# Side-chain edits in a minibinder against a CbrC family protein

The target was a CbrC family protein.

Target sequence: MPHQLALNCPQCGAQARFDFVVSRPIARKVDGPFFADHPLLDYRQEQDSCGHYRHYALYFPGLHGDPTHSLGPLPEGYLASHWQCSPYWYRDHGLDLGSLACEHCRYSARHTLNWPSEAYFSVVYKGQMLWAFNRESAQALHDYLESAQRDPGGYPWRSFLLHIPGAFKHRKARQPLTRLLKRLLMPG

Starting minibinder sequence: GLSFEEALEKLVEKVFEYSYSQGGMLSKKETMEAVDKYAKEIIGEDNEDFEEAKKQALEIIKEYM

The predicted pose of the binder on its target:
Amino acid sequence: MPHQLALNCPQCGAQARFDFVVSRPIARKVDGPFFADHPLLDYRQEQDSCGHYRHYALYFPGLHGDPTHSLGPLPEGYLASHWQCSPYWYRDHGLDLGSLACEHCRYSARHTLNWPSEAYFSVVYKGQMLWAFNRESAQALHDYLESAQRDPGGYPWRSFLLHIPGAFKHRKARQPLTRLLKRLLMPG
Amino acid sequence: GLSFEEALEKLVEKVFEYSYSQGGMLSKKETMEAVDKYAKEIIGEDNEDFEEAKKQALEIIKEYM
């Protein structure tokens, strides 16, 4: 998944931006109080199947920006860059936790992702939901479905477009879907 | 029946459709389980190409992840 998603705002229904949390394990239990008391990190504790606790420090880039600019001194062995998002377009698997900020109203909160049901760029066709991650992938999806050639192109959206179910790629679906997507892609 | 190439294409397509229905958030383990499930449905465990089709499907899927 991309590092950012477009969701429906729970307050007003307009487009909101979701930014995933960055979670890193805390290697030493002695560091737990530091991370639990840090103003920009959330401390999380989870019990494994053997009864041992695993400890994590969570950073919310959607709330606090670049961690190398916002995180102060850390205990020995930790770098602020450990909480940076991957440089790749797509993130690795992680928590469904992050932050939501509405682009229309001022609603902002920590948010547990319910994906793909919350996707802002989504349409229903014959009882099935067609969704995109964000505006950029929604535009790519629209152009792909509208095109006679159905060329998925290259990175970053090739994999996303190749995962689209065949039912949405049928010629009968072209005009209904591109019309609905075009409406979502219109500004304001 | 299906040729190997046709069966492989159908297998990969089914896994992509499933991944999409789950929001594109399948883990490596979940992807391997889906490949196994759909290979059983499309090819069958008794087919001599079963394991090779699963292997090649995983390689193709890795390329697109």

All structures and binding effects described here were predicted by computation, and none is an experimental finding.

## Trial 1: F16Y and G23Y

The edits F16Y, in the binder's first helix, and G23Y, in the loop after it, were predicted to be strongly deleterious. Phe16 had rested against target His163, and the backbone of Gly23 had formed a hydrogen bond with target Trp115. The variant could not be placed reliably on the target. Glycine tolerates close quarters and unusual backbone angles, so a tyrosine ring may have disrupted the loop, although F16Y could also have contributed. The starting sequence remained the working design.

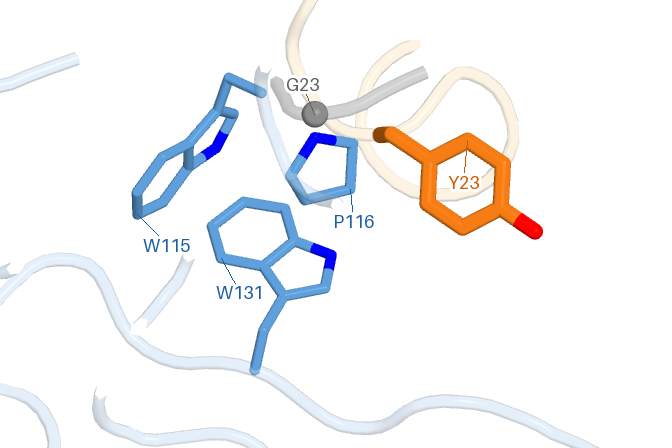
G23Y near target Trp115, Pro116 and Trp131, with the old residue in gray, the new in orange and the target's residues in blue. Each close-up shows one of several predicted models, with close polar atoms joined by dashes; only those that persist from model to model count as bonds in the text.

## Trial 2: E17L and Y20E

With E17L and Y20E, both in helix 1, the design ranked far lower. Glu17 had touched target Pro165. Tyr20 had lain among target Trp131, His163, Ile164 and Pro165, hydrogen bonding to Trp131 through both its backbone and its hydroxyl. No dependable complex emerged, plausibly because a charged glutamate was a poor substitute for a ring in this largely nonpolar site.

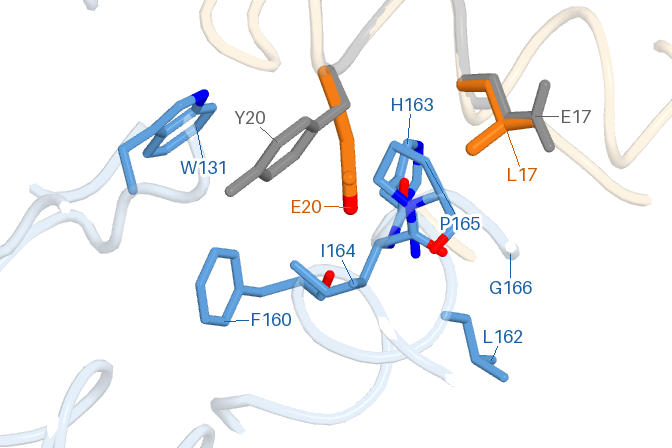
Y20E and E17L, overlaid on the earlier pose, near target Trp131, His163 and Pro165.

## Trial 3: Y20M and S27N

Pairing Y20M with the loop edit S27N gave a large predicted loss. The binding mode became uncertain. Because Ser27 had made no lasting contact with the target, position 20 was the likelier cause: methionine is hydrophobic, but offers neither a flat ring nor a hydroxyl for the backbone of target Trp131.

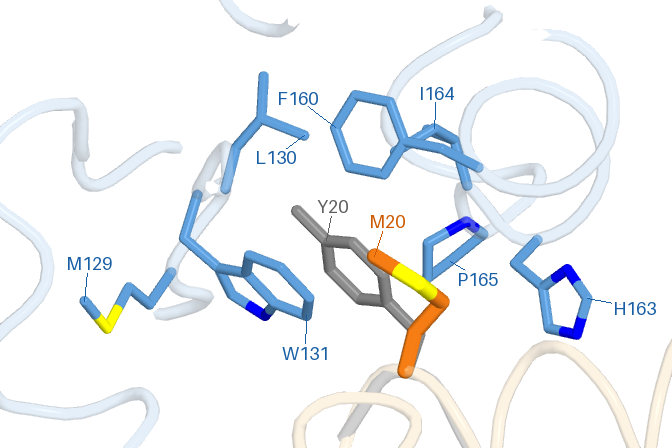
Y20M, overlaid on the earlier pose, near target Trp131, Ile164 and Pro165.

## Trial 4: Y20E and Y64R

Y20E and the helix 3 edit Y64R were predicted to diminish binding sharply. Tyr64 had leaned against target Leu162, with a backbone hydrogen bond to target Ser159. The variant, in which charged side chains replaced two interface rings, had no credible placement. Since Y20E had already accompanied a large loss, little could be inferred about arginine.

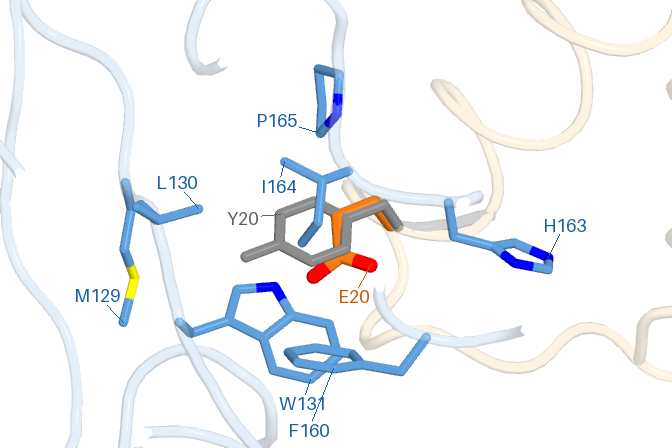
Y20E, overlaid on the earlier pose, near target Trp131, His163 and Ile164.

## Trial 5: F16W and Y64E

F16W and Y64E were predicted to be beneficial. Trp16 preserved the contact with target His163 using a broader ring. Glu64 exchanged the tyrosine's contacts with target Ser159 and Leu162 for a hydrogen bond to His163. A histidine can meet a ring with its face and a carboxylate with its edge, so either edit might have helped. Both entered the working design.

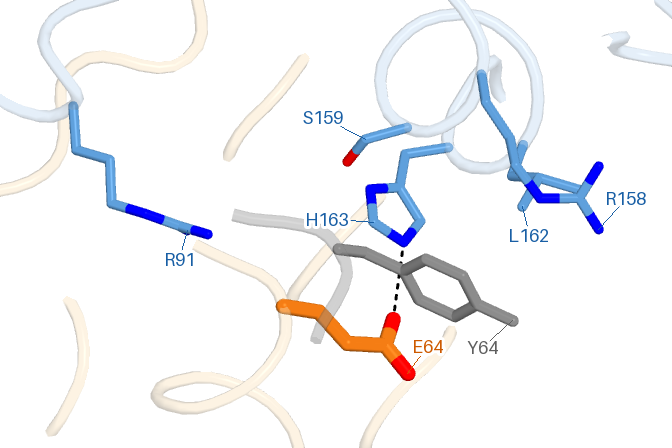
Y64E near target Arg158, Ser159, Leu162 and His163.

## Trial 6: W16M and E64N

A large predicted loss followed W16M and E64N. Both old residues had engaged target His163, and their replacements left the complex poorly defined. Removing the aromatic surface and shortening the hydrogen-bonding side chain may have loosened the hold on that histidine.

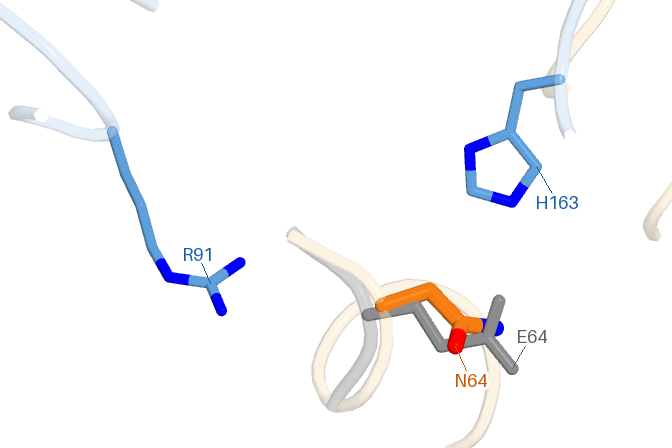
E64N, overlaid on the earlier pose, near target Arg91 and His163.

## Trial 7: Y20W and S21E

The adjacent helix 1 edits Y20W and S21E ranked far lower than the working design. There, Tyr20 had nestled among target Leu130, Trp131, Ile164 and Pro165, while Ser21 had only grazed target Pro116. No reliable arrangement was found for the variant. Tryptophan may have been too wide for the site, though the new charge beside it could also have mattered.

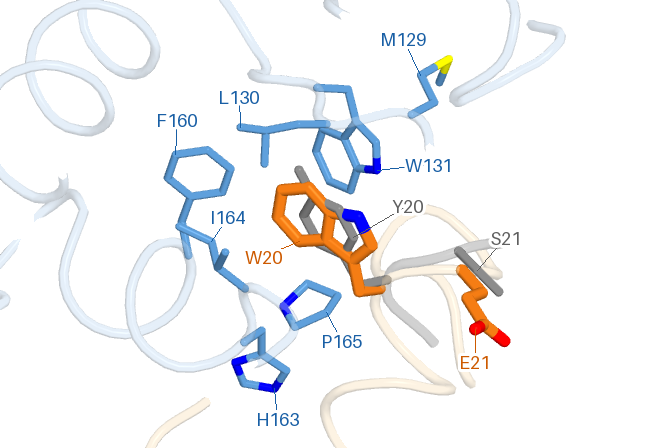
Y20W and S21E near target Leu130, Trp131, Ile164 and Pro165.

## Trial 8: Y20W and M25A

Combining Y20W with M25A was predicted to be highly deleterious. The loop residue Met25 had reached target Met1, Phe20 and Trp115, a hydrophobic patch that alanine would be too short to cover. The variant's contacts could not be established, but a second loss involving Trp20 suggested that aromatic character alone was insufficient at that binder position.

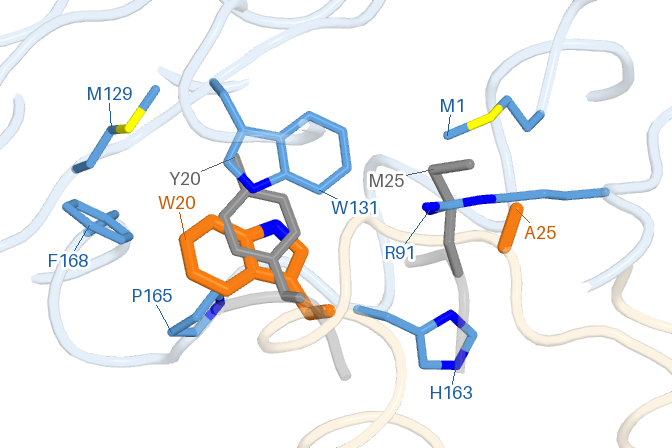
Y20W and M25A near target Met1, Trp131, His163 and Pro165.

## Trial 9: E17M and M25L

E17M and M25L were predicted to diminish binding greatly. Glu17 had touched target Pro165, and Met25 the patch around target Trp115. Both replacements seemed chemically compatible with those surfaces, yet no convincing complex was obtained. The old contacts did not explain the result.

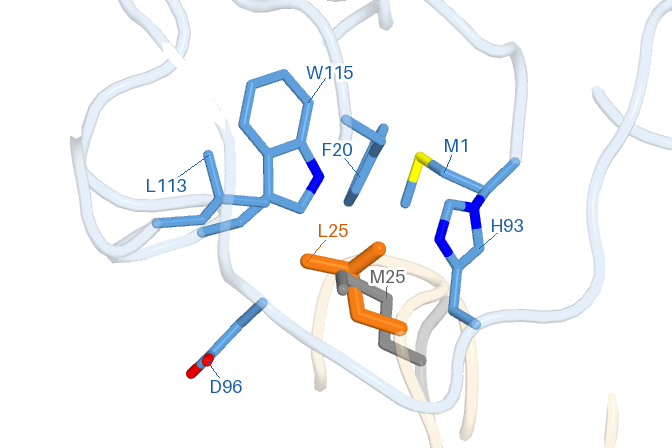
M25L near target Met1, Phe20, Leu113 and Trp115.

## Trial 10: G23S and E64L

The variant carrying G23S and E64L ranked far lower. Its position on the target was unresolved. A leucine side chain could not reproduce the hydrogen bond from Glu64 to target His163, and even a small serine may have disturbed the loop backbone beside target Trp115.

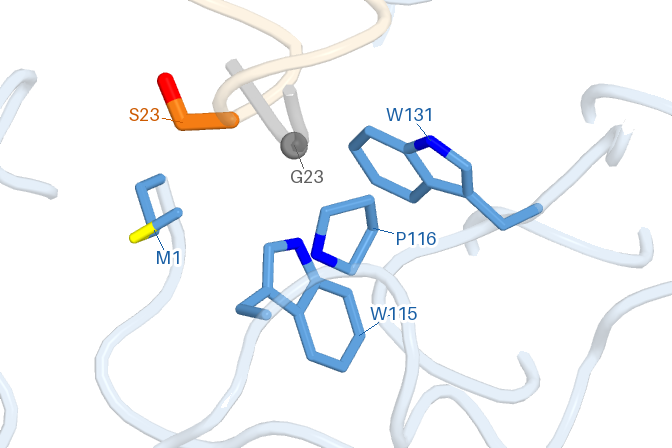
G23S near target Trp115, Pro116 and Trp131.

## Trial 11: E64M and M65Q

At the binder's C terminus, E64M and M65Q produced a predicted loss. Met64 made a backbone hydrogen bond to target Ser159 but lacked the glutamate's bond to target His163. Met65 had only brushed target Arg91, and Gln65 found no consistent partner. Losing the carboxylate was therefore a plausible explanation, though it was not tested alone.

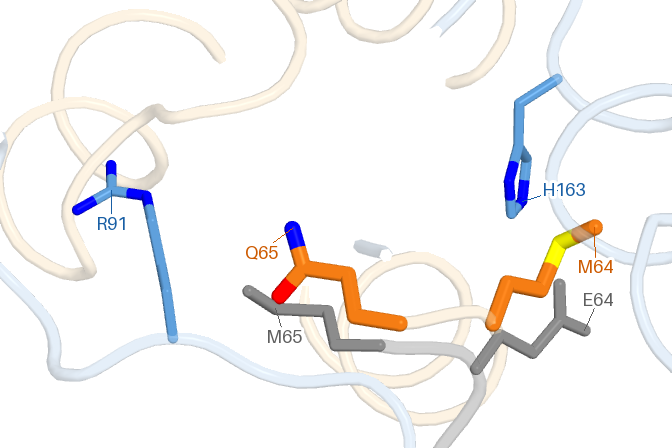
E64M and M65Q near target Arg91 and His163.

## Trial 12: M25F and M32K

M25F and M32K were predicted to be neutral. Phe25 retained target Met1 and Trp115 and traded target Phe20 for Leu113, while position 32, in helix 2, made no sustained contact before or after. Elsewhere, Trp16 reached target Leu162, Glu64 formed a salt bridge with target Arg158, and Tyr20 exchanged target Leu130 for His163. These rearrangements brought no clear advantage, and neither edit was kept.

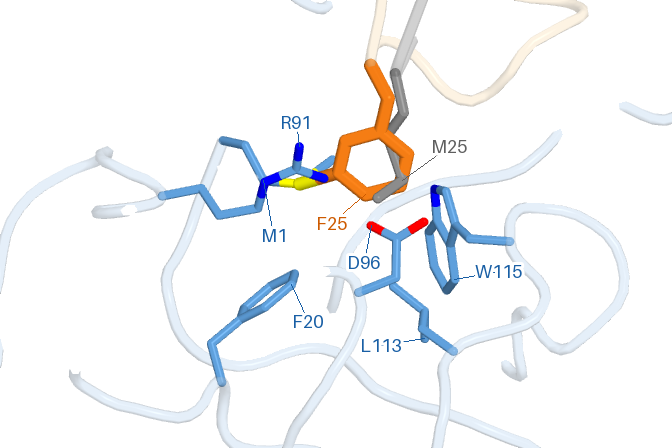
M25F near target Met1, Phe20, Leu113 and Trp115.

## Trial 13: E17I and Y20F

With E17I and Y20F, the predicted loss was large. Ile17 still touched target Pro165, and the binder's Phe20 kept the tyrosine's nonpolar contacts and backbone hydrogen bond. What disappeared was the bond from the hydroxyl to the backbone of target Trp131. This pointed to an important role for the hydroxyl, since covering a backbone polar group without a partner is costly, although E17I could not be excluded as a cause.

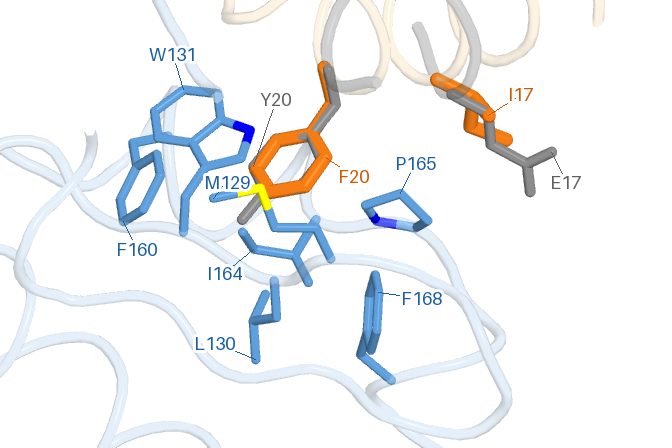
Y20F and E17I near target Leu130, Trp131, Ile164 and Pro165.

## Trial 14: G24M and M25L

The loop edits G24M and M25L were predicted to boost binding greatly. Gly24 had only skimmed target Met1 and Trp131, whereas Met24 extended among target Trp131, Phe133, Phe160 and His163. Leu25 kept target Met1 and Trp115 but no longer reached target Phe20. In addition, Trp16 gained target Leu162, Tyr20 gained target His163, and Glu64 formed a salt bridge with target Arg158.

Those additional contacts had also appeared in the neutral trial 12, and M25L had been part of the loss in trial 9. A reasonable inference was that flexible, polarizable methionine suited the aromatic cluster, but no variant isolated G24M. Both edits joined the working design.

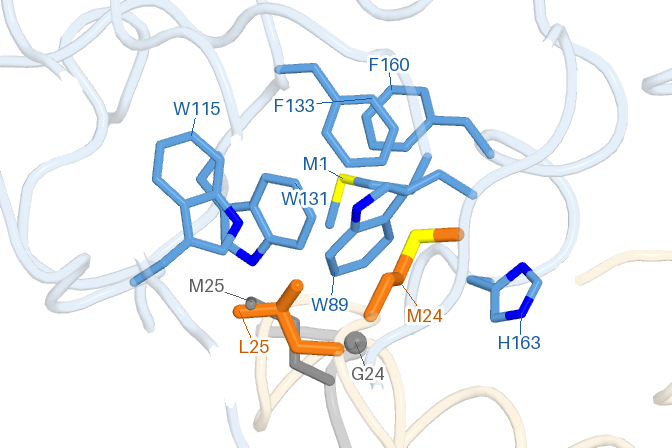
G24M and M25L near target Met1, Trp115, Trp131, Phe133 and Phe160.

## Trial 15: G23A and L25Y

G23A with L25Y ranked lower than the new working design. Ala23 touched target Trp115 but lacked the glycine's backbone hydrogen bond, and Tyr25 left target Met1 and Trp115 for Arg91. Tyr20 also lost its contact with target Leu130 and the bond from its own backbone to target Trp131, suggesting that changes in the loop had shifted the neighboring helix.

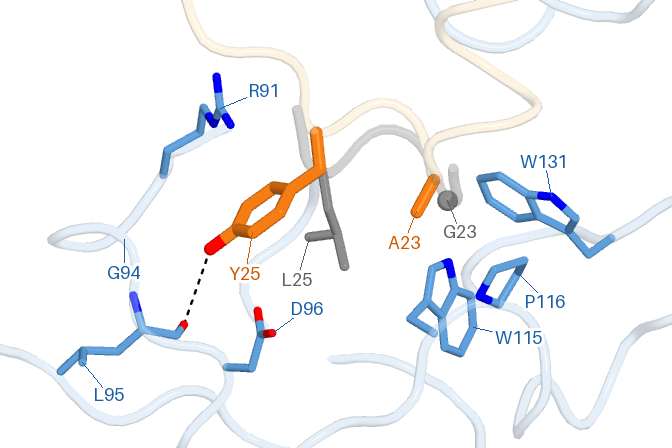
G23A and L25Y near target Arg91, Trp115 and Trp131.

## Trial 16: G23W and E64V

G23W and E64V were predicted to be strongly deleterious. Trp23 lay against target Trp115 and Pro116 without the backbone hydrogen bond. Val64 touched target Ser159 and Leu162 but gave up the hydrogen bond to Ser159 and the salt bridge to target Arg158. Tyr20 suffered the same losses as in trial 15, and Leu25 parted from target Trp115. The new nonpolar contacts apparently could not compensate, and the working design was unchanged.

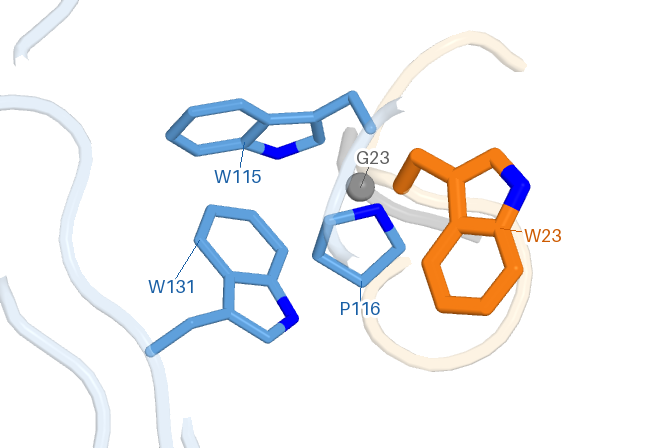
G23W near target Trp115, Pro116 and Trp131.

## The design with F16W, G24M, M25L and Y64E

The best design overall came from trial 14 and included the edits of trial 5. It ranked far higher than the starting design, and its interface was predicted with confidence.

Final sequence: GLSFEEALEKLVEKVWEYSYSQGMLLSKKETMEAVDKYAKEIIGEDNEDFEEAKKQALEIIKEEM

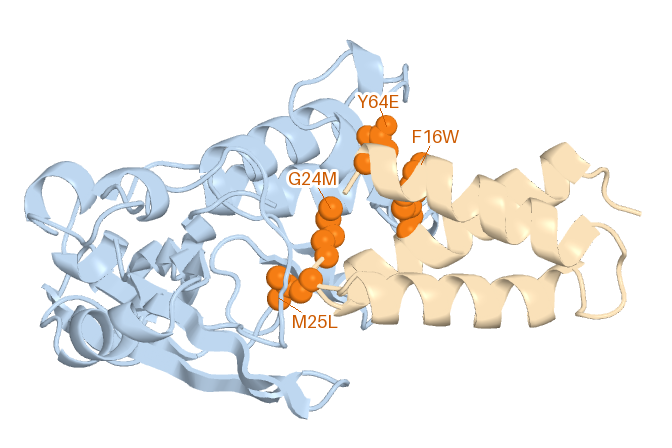
The whole final complex, with the target in pale blue, the binder in pale orange and side chains that differ from the start as orange spheres.

Against this target, the predictions favored a tyrosine at binder position 20, with its ring among target Leu130, Trp131, Phe160, His163, Ile164 and Pro165, and both its hydroxyl and backbone bonded to Trp131. On the same helix, they favored a broad aromatic residue at 16, against target Leu162 and His163, and retention of Glu17, which touched target Pro165 and bonded to the backbone of target Gly166.

In the loop, the preferred combination was glycine at 23 for its backbone bond to target Trp115, methionine at 24 for the target's aromatic cluster, and a sizable hydrophobic residue at 25 for target Met1 and Trp115. At position 64, the predictions favored a glutamate able to pair with target Arg158 and Ser159.

Because edits came in pairs, these preferences remained inferences. The changes to avoid were those that accompanied a predicted loss every time they were tried, chiefly replacing the binder's Tyr20, even with another aromatic residue, adding a side chain at Gly23, and removing the carboxylate of Glu64.